Reading a nanobody interface on IsdG, one variant at a time

The starting design is a 114-residue nanobody (VHH) modelled against the heme-degrading monooxygenase IsdG. Structures and outcomes alike come from computation, with nothing measured in the lab.

Target sequence: MFIAMNRFRIAKGQEDAFERIWLGRDSRLAELPGFLGFHLLKGPAAEDHTLYASHSSWASRADFDNWTQSEQFRSAHSSSGAGAGPGLYLGPPQFEGFEVRQTVPAAA

Starting nanobody: QVQLQESGGGLVQAGGSLRLSCAASGSVRNIISMGWYRQAPGKQREFVAISDLFFIFYAGSVKGRFTISRDNAKNTVYLQMNSLEPEDTAVYYCNVWNFTNQYWGQGTQVTVSA

Predicted complex (target, then binder):
Amino acid sequence: MFIAMNRFRIAKGQEDAFERIWLGRDSRLAELPGFLGFHLLKGPAAEDHTLYASHSSWASRADFDNWTQSEQFRSAHSSSGAGAGPGLYLGPPQFEGFEVRQTVPAAA
Amino acid sequence: QVQLQESGGGLVQAGGSLRLSCAASGSVRNIISMGWYRQAPGKQREFVAISDLFFIFYAGSVKGRFTISRDNAKNTVYLQMNSLEPEDTAVYYCNVWNFTNQYWGQGTQVTVSA
């Protein structure tokens, strides 16, 4: 299992605007082989930003890689300026990929 | 290992347009984001635009004038720069992120004359 994390520094006071952009997206992730789930995460606030992250889970690294080459990915990236707003982001996102080495499932 | 080749820089009058290209080669299957940074003389390198997993991001100073686009089949990112101002003068660097590694191009000079 592979987890992709993408972290965003959202300017103080822009949190609702950022979350609305995500709610309006059609990522088509549920169509993809090996897609296991997605979360938008709200993290700690700092002096000038609130940390957010996207968290997506995939059956394998290969399934994640195939998504980046897919029509679904291309379609989501065909719009110029989508998701960008003045003063919304304090800088570029930071990506981290994780291979899952242990899973402890919840009890039934 | 990813190699980057920028092109499209040059000299243009204020109000003009340029289109930058950056082609990635090598281990390109797992490219996550492609984008552009710039560095003006005597200043630190600054973010311009990035095409990421879910979003396109622009610096406030270029929003509405610059447009990033991406062709994953060619592993190429483009920056369309319209309404150029003298303050846009800088070396523009292609930046590519593949999983945990970053790669930088050699840079292409953009000069905007008054």

Residues are numbered sequentially along each chain, without an antibody numbering scheme. The nanobody's CDR2 loop makes the most extensive contact: D52 hydrogen-bonds to target N6, while L53, F54, F55 and F57 lie against largely nonpolar side chains from the target's helices, strands and loops. I32 in CDR1 meets target F64 and F95, F99 in CDR3 reaches target F2 and R61, and framework F47 rests on target P92. Each variant is built on, and compared with, the best design so far, called the parent sequence.

1. What does F54W, a larger aromatic in CDR2, do? It is predicted to be neutral. Like phenylalanine, the tryptophan sits among target W22, L29, F38, S54 and W67. It also reaches target N6 and S56 and hydrogen-bonds to target S54, but a backbone hydrogen bond to target R25 and some packing elsewhere disappear. Gains and losses may cancel, and the mutation is not kept.

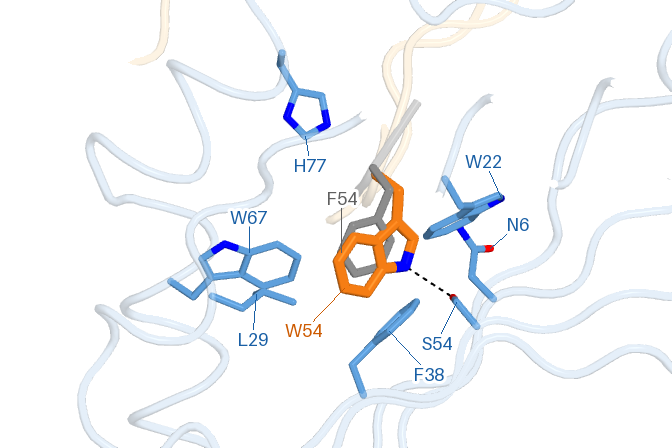
F54W beside target W22, L29, F38, S54 and W67, with the old side chain gray, the new one orange and target residues blue. These views use one predicted model apiece and draw its polar contacts as dashes; the text goes by what most predictions agree on, which may be fewer bonds.

2. How does F54W fare together with I32V and F55L? The combination is predicted to be tolerated, with no gain, so the parent sequence stays. The binder's V32 still meets target F64 and F95, and its W54 again bonds to target S54. Leucine at 55 holds target I21 and W22 but gives up F8, F18 and R25, suggesting that some of the phenylalanine's reach is dispensable.

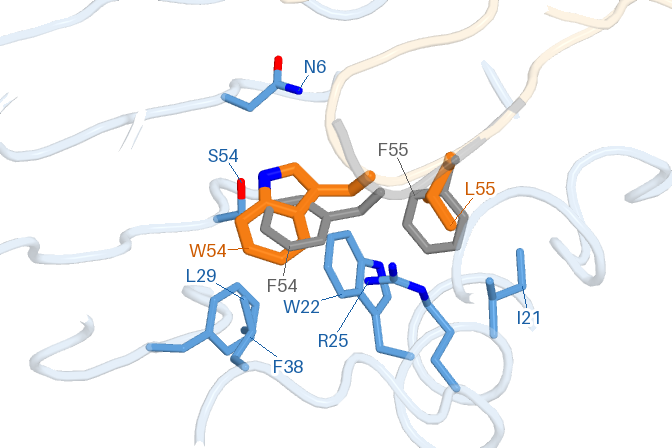
F54W and F55L with target N6, I21, W22, R25 and S54.

3. What follows from I31W, F54M and T100L, one mutation in each CDR? The variant underperforms in silico and is dropped. It cannot be placed reliably on the target, so its contacts are unknown. Binder I31 and T100 had no steady partners, whereas F54 was surrounded. A flexible methionine may fill that site less well than a ring, although the added bulk at 31 or 100 could also be responsible.

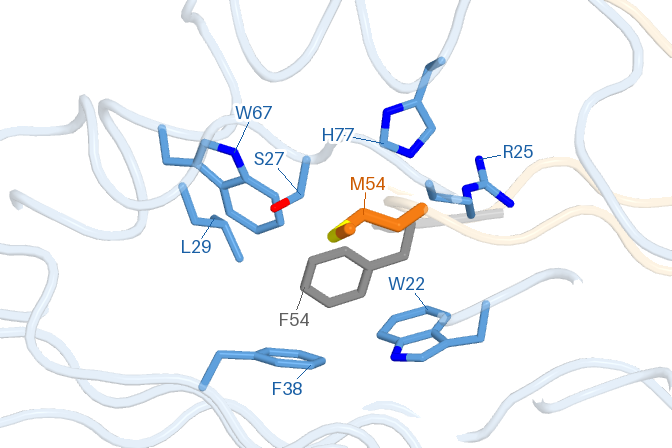
F54M near target W22, L29, F38 and W67.

4. And if F54W comes with I56D and T100D? The modelled interface improves, and this becomes the parent sequence. The binder's W54 bonds to target S54 as before. Position 56 in CDR2, which only grazed the target's H77 and A82 to A84, now forms a backbone-to-backbone hydrogen bond with target G83; binder D100 has no steady partner. Since F54W alone was neutral, the aspartates probably contribute, but their shares cannot be separated.

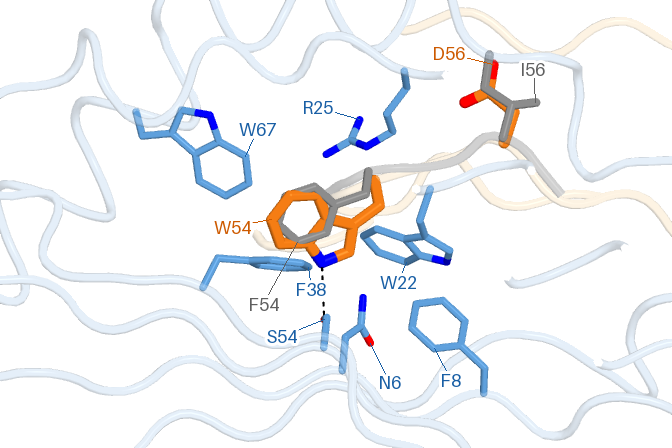
F54W and I56D with target N6, W22, R25, F38, S54 and W67.

5. Can threonine stand in for aspartate in CDR2, as D52T? The mutation is predicted to be deleterious and is rejected. Binder D52 hydrogen-bonds to target N6, makes a backbone hydrogen bond to target H77 and lies against target P93. With threonine, no dependable binding mode emerges. A branched, uncharged side chain probably cannot reproduce the carboxylate's geometry.

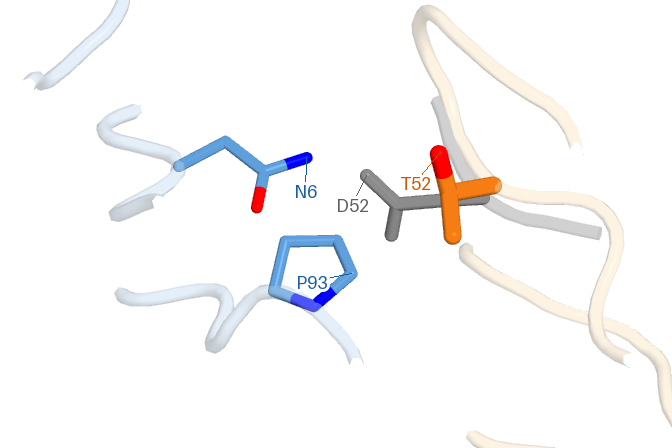
D52T with target N6 and P93.

6. What is the effect of R29Y in CDR1? The variant ranks level with the parent sequence and is not adopted. By now the arginine only brushes target D65 and Q69, and the tyrosine settles against D65. This position appears too peripheral for the exchange to matter.

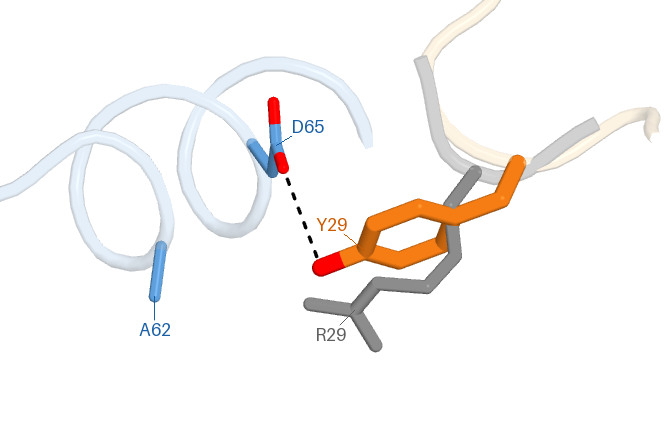
R29Y with target A62 and D65.

7. Where do D52Y, L53S and F99S lead? The modelled interface deteriorates sharply, leaving no trustworthy pose, and the variant is discarded. It replaces the aspartate bonded to target N6, the leucine against target F64, W67 and F95, and the CDR3 ring against target F2, R61, F95 and G97. Any of these losses could contribute.

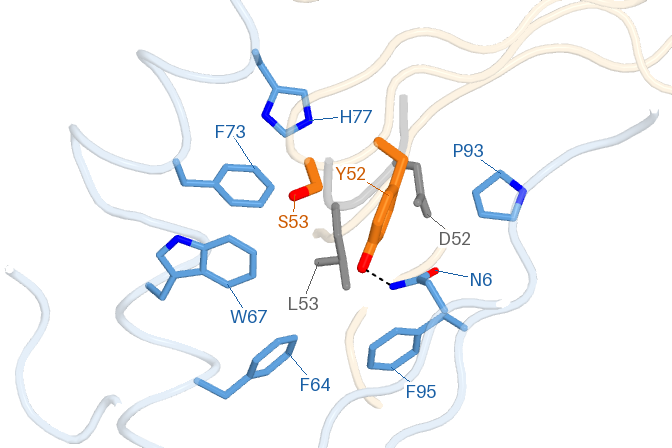
L53S and D52Y with target N6, F64, W67, H77, P93 and F95.

8. How does the single CDR2 mutation L53N compare? It ranks lower, so the leucine stays. Asparagine is similar in size but polar, and the resulting placement is too uncertain to read. The likely problem is that target F64, W67 and F95 form a greasy, aromatic surface with little to satisfy an amide.

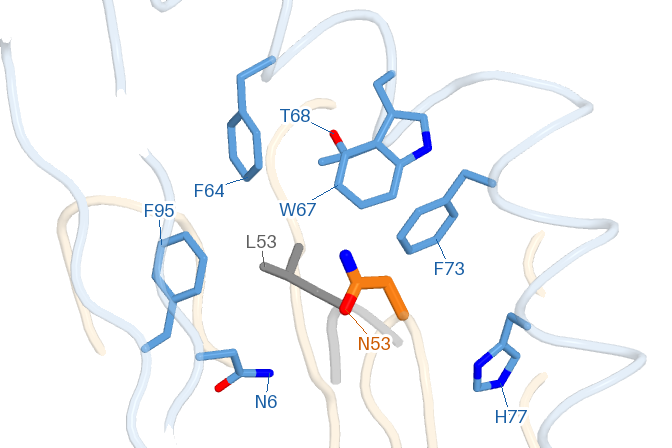
L53N with target F64, W67, H77 and F95.

9. What about L53S on its own? It is predicted to be damaging and is set aside. The serine touches target F73 but loses the leucine's contacts with F64, W67 and F95 and its backbone hydrogen bond to H77. New contacts elsewhere, including a salt bridge from binder D100 to target R61, do not compensate. As with asparagine, missing hydrophobic packing is the probable cause.

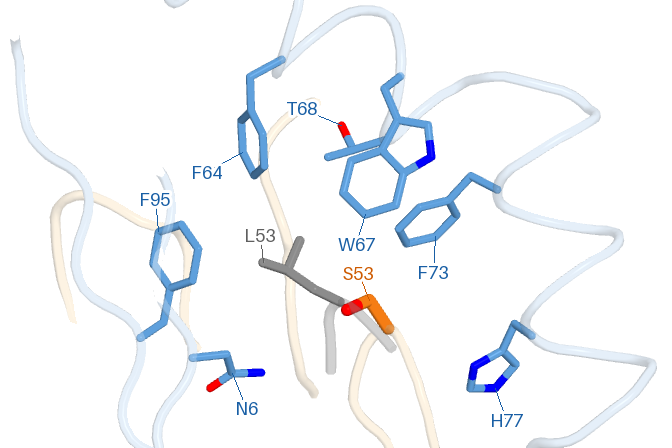
L53S with target F64, W67, F73, H77 and F95.

10. What happens when I50V accompanies D52T? The pair underperforms in silico and is not kept. Valine shortens the CDR2 side chain that lay on target P92, and threonine again displaces the partner of target N6. No reliable pose is found. D52T was enough to do this alone, so little can be inferred about I50V.

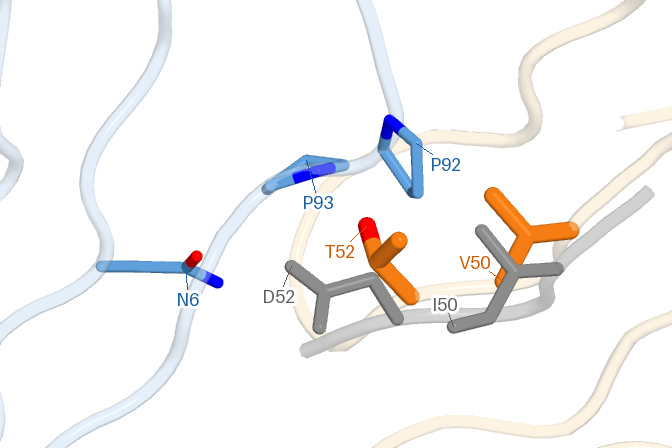
D52T and I50V with target N6, P92 and P93.

11. What comes of exchanging a CDR2 ring for a branched chain, F57I? It is predicted to be advantageous and enters the parent sequence. Isoleucine keeps the contacts with target Y89 and P93, while target F8 passes from this position to binder F55. A smaller hydrophobic residue may let the loop settle better, though the contacts alone do not establish why.

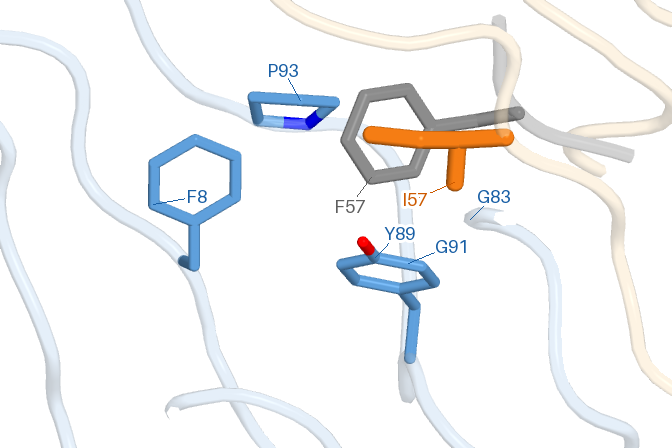
F57I with target F8, Y89 and P93.

12. How do F55L and F99V perform together? They outperform the parent sequence in silico, and both are carried forward. Binder L55 retains only target I21 and W22. Binder V99 keeps target R61 and F95, exchanging F2 and G97 for F64. Elsewhere, binder Y37, W54 and Y58 gain contacts with target P92, S56 and G81, respectively. Less bulk may allow closer seating, but neither mutation is tested alone.

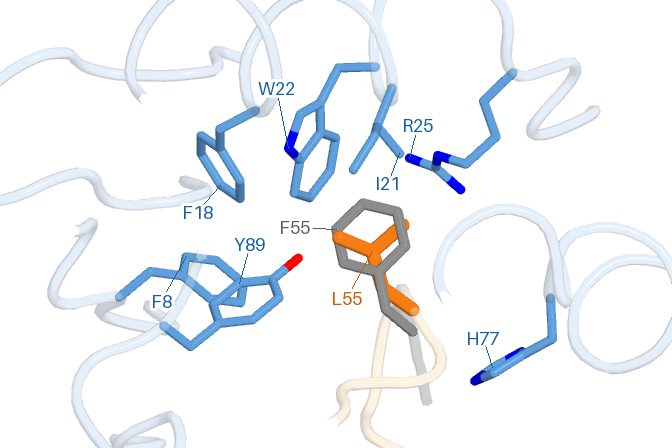
F55L with target F8, F18, I21, W22 and R25.

13. What do I31M and I57T bring? The variant ranks lower and is dropped. Binder position 31 skims target T68 either way. Threonine at 57 still meets target Y89 and P93 but not F8, which the isoleucine reaches in the current parent sequence. The binder's Y58 and G64 also lose their hold on the target loop around A82. A polar group at 57 may suit this nonpolar patch poorly, although I31M cannot be excluded.

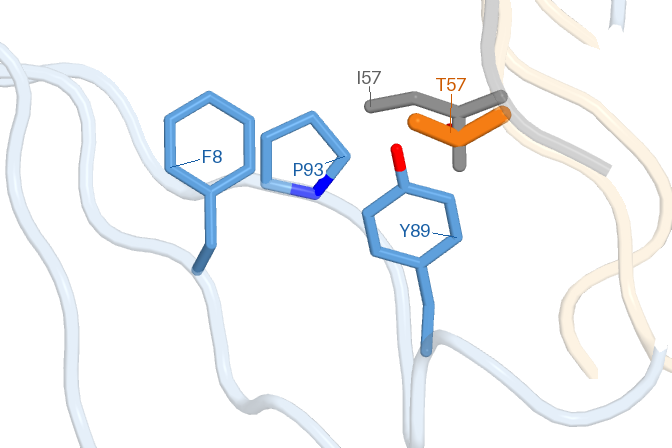
I57T with target F8, Y89 and P93.

14. What is the result of V28I, L55T and D56E? The set is predicted to be strongly deleterious and is rejected. Threonine at 55 loses target I21 and W22, and binder Y37, W54 and Y58 give up their recently gained contacts. Position 56 touches the target only lightly with either acid, and position 28 loses a faint contact with target Q69. Losing the hydrophobic residue at 55 is the most plausible cause, though it is not isolated.

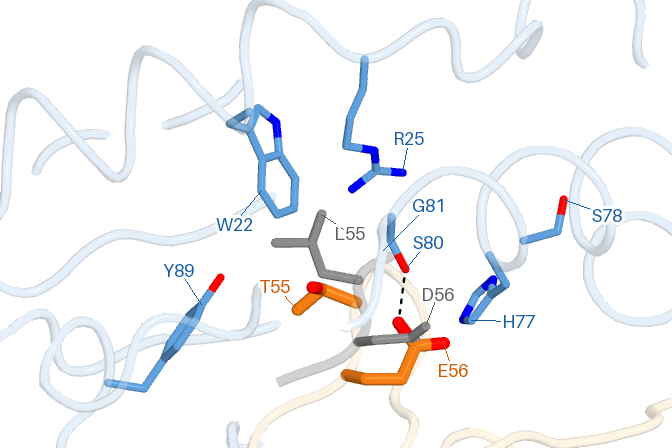
L55T and D56E with target W22, R25, H77, S80 and Y89.

15. How does the design respond to N30G in CDR1 and W97E in CDR3? The pair is predicted to be beneficial and joins the parent sequence. Glycine, like the asparagine before it, only grazes the target helix around D65 and Q69. Glutamate just reaches target F95, where tryptophan had no steady partner, and binder V99 gains target F2. These small shifts do not explain the result; an effect on loop shape is possible.

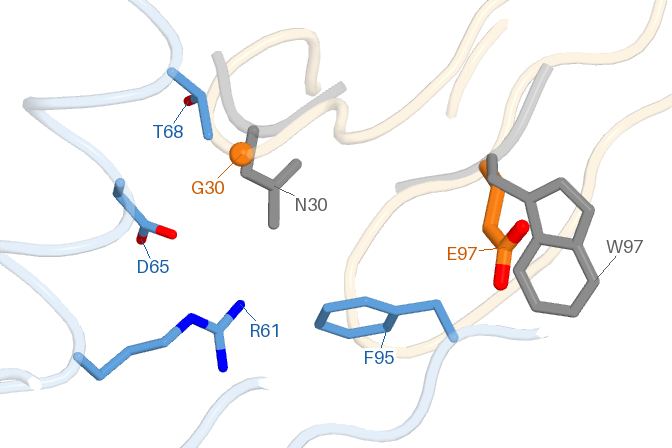
N30G and W97E with target R61, D65, T68 and F95.

16. What do V28I in CDR1 and N98T in CDR3 change? They are predicted to be neutral, and neither is retained. Binder position 28 loses its slight brush with target Q69, and position 98 has no steady partner before or after. Both seem to lie outside the working interface.

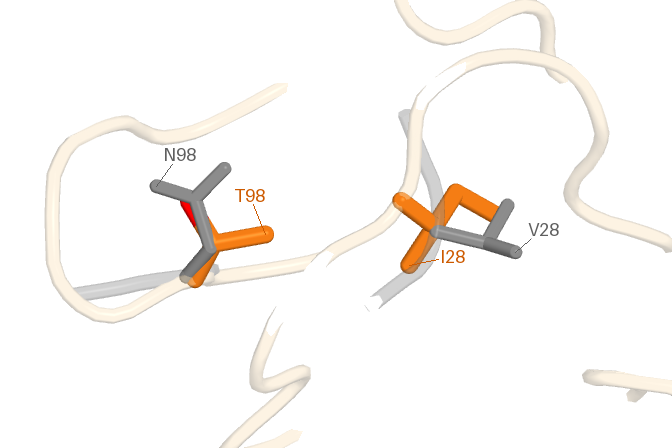
V28I and N98T, with no target residue close enough to be drawn.

17. How do I32P, L53K and L55M turn out? The variant ranks far lower, cannot be positioned with confidence and is discarded. Lysine brings a charge to the site facing target F64, W67 and F95, proline may distort CDR1 beside F64 and F95, and methionine replaces the leucine on target I21 and W22. The lysine fits the earlier pattern at 53, but the blame cannot be divided.

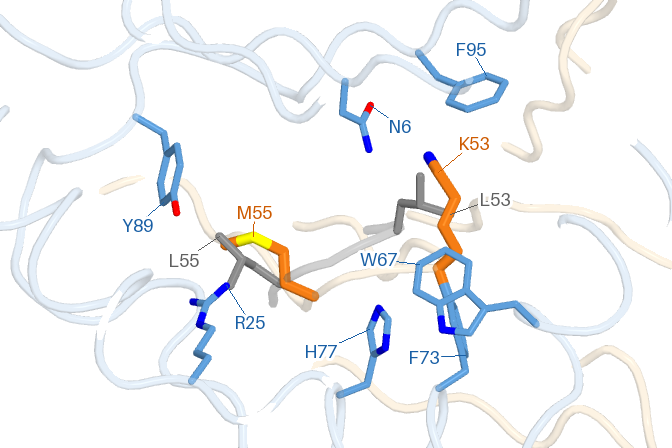
L53K and L55M with target R25, W67, H77, Y89 and F95.

18. What if V28I is paired with I32V? The modelled interface holds steady, and the parent sequence is unchanged. Binder position 28 remains marginal, while valine at 32 meets target F64 and F95 just as isoleucine does. Either branched hydrophobic residue seems adequate there.

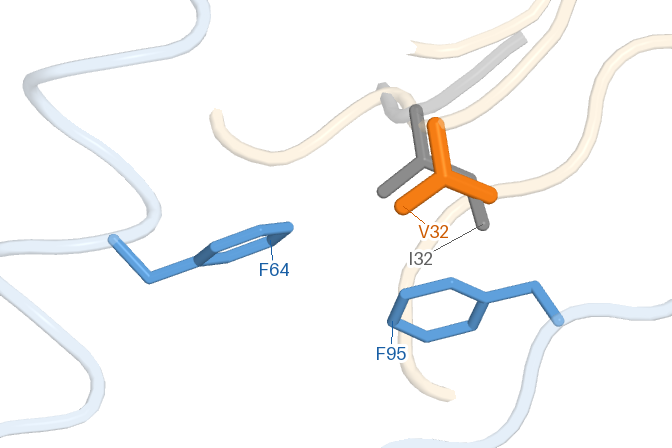
I32V with target F64 and F95.

19. What do I32M and L53S do in combination? The modelled interface deteriorates, and the variant is not kept. Methionine reaches target W67 and F95, and serine touches target W67 and F73, but neither covers target F64. Binder W54 also loses its hydrogen bond to target S54. The longer side chain at 32 apparently cannot make up for the missing leucine.

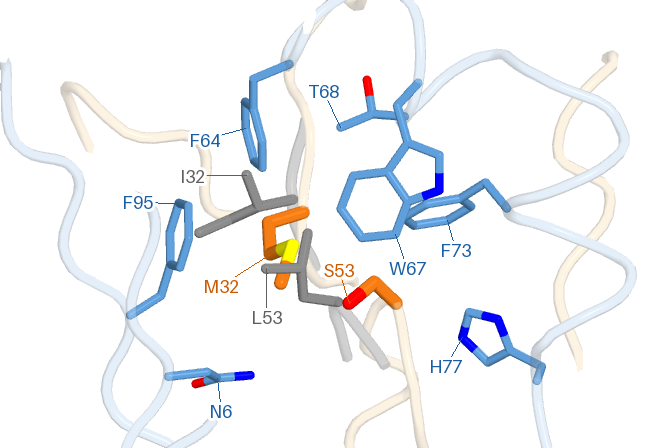
L53S and I32M with target F64, W67, F73 and F95.

The best design overall is variant 15, carrying N30G, F54W, F55L, I56D, F57I, W97E, F99V and T100D. It ranks far higher than the starting design in silico, although its predicted interface is only moderately confident.

Final nanobody: QVQLQESGGGLVQAGGSLRLSCAASGSVRGIISMGWYRQAPGKQREFVAISDLWLDIYAGSVKGRFTISRDNAKNTVYLQMNSLEPEDTAVYYCNVENVDNQYWGQGTQVTVSA

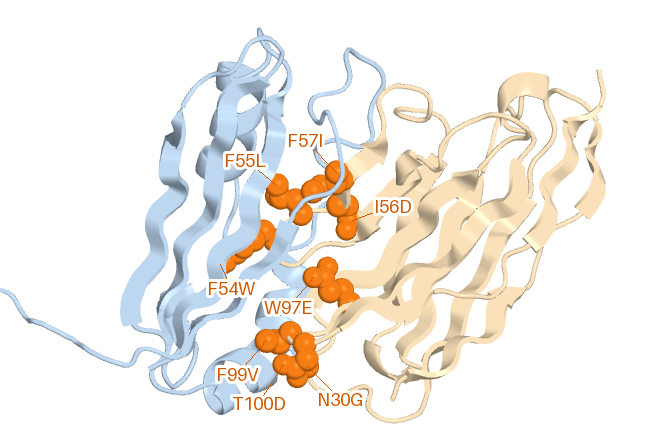
The final complex, with the target pale blue, the binder pale orange and side chains that differ from the start as orange spheres.

On this target, the predictions favor an interface carried by CDR2. Binder position 52 is best left as aspartate, bonded to target N6, and 53 as leucine, against target F64, W67 and F95. Position 54 suits a large aromatic, phenylalanine or tryptophan, among target W22, L29, F38 and W67. Medium-sized hydrophobic residues serve nearby: leucine at 55 on target I21 and W22, and isoleucine at 57 on target Y89 and P93.

Around this core, the predictions favor isoleucine or valine at binder 32 and accommodate valine at 99, both facing target F64 and F95. In the final model, binder D100 forms a salt bridge with target R61, and binder Y37, F47 and I50 surround target P92. Binder G30, D56, E97 and D100 arrived in improving combinations, so their individual value is uncertain, while positions 28, 29 and 98 appear indifferent to the changes tried.

The clearest things to avoid are replacing the binder's D52 and putting a polar residue at 53. With less certainty, because other mutations came along, the predictions also disfavor threonine at 55 or 57, methionine at 54 and proline at 32.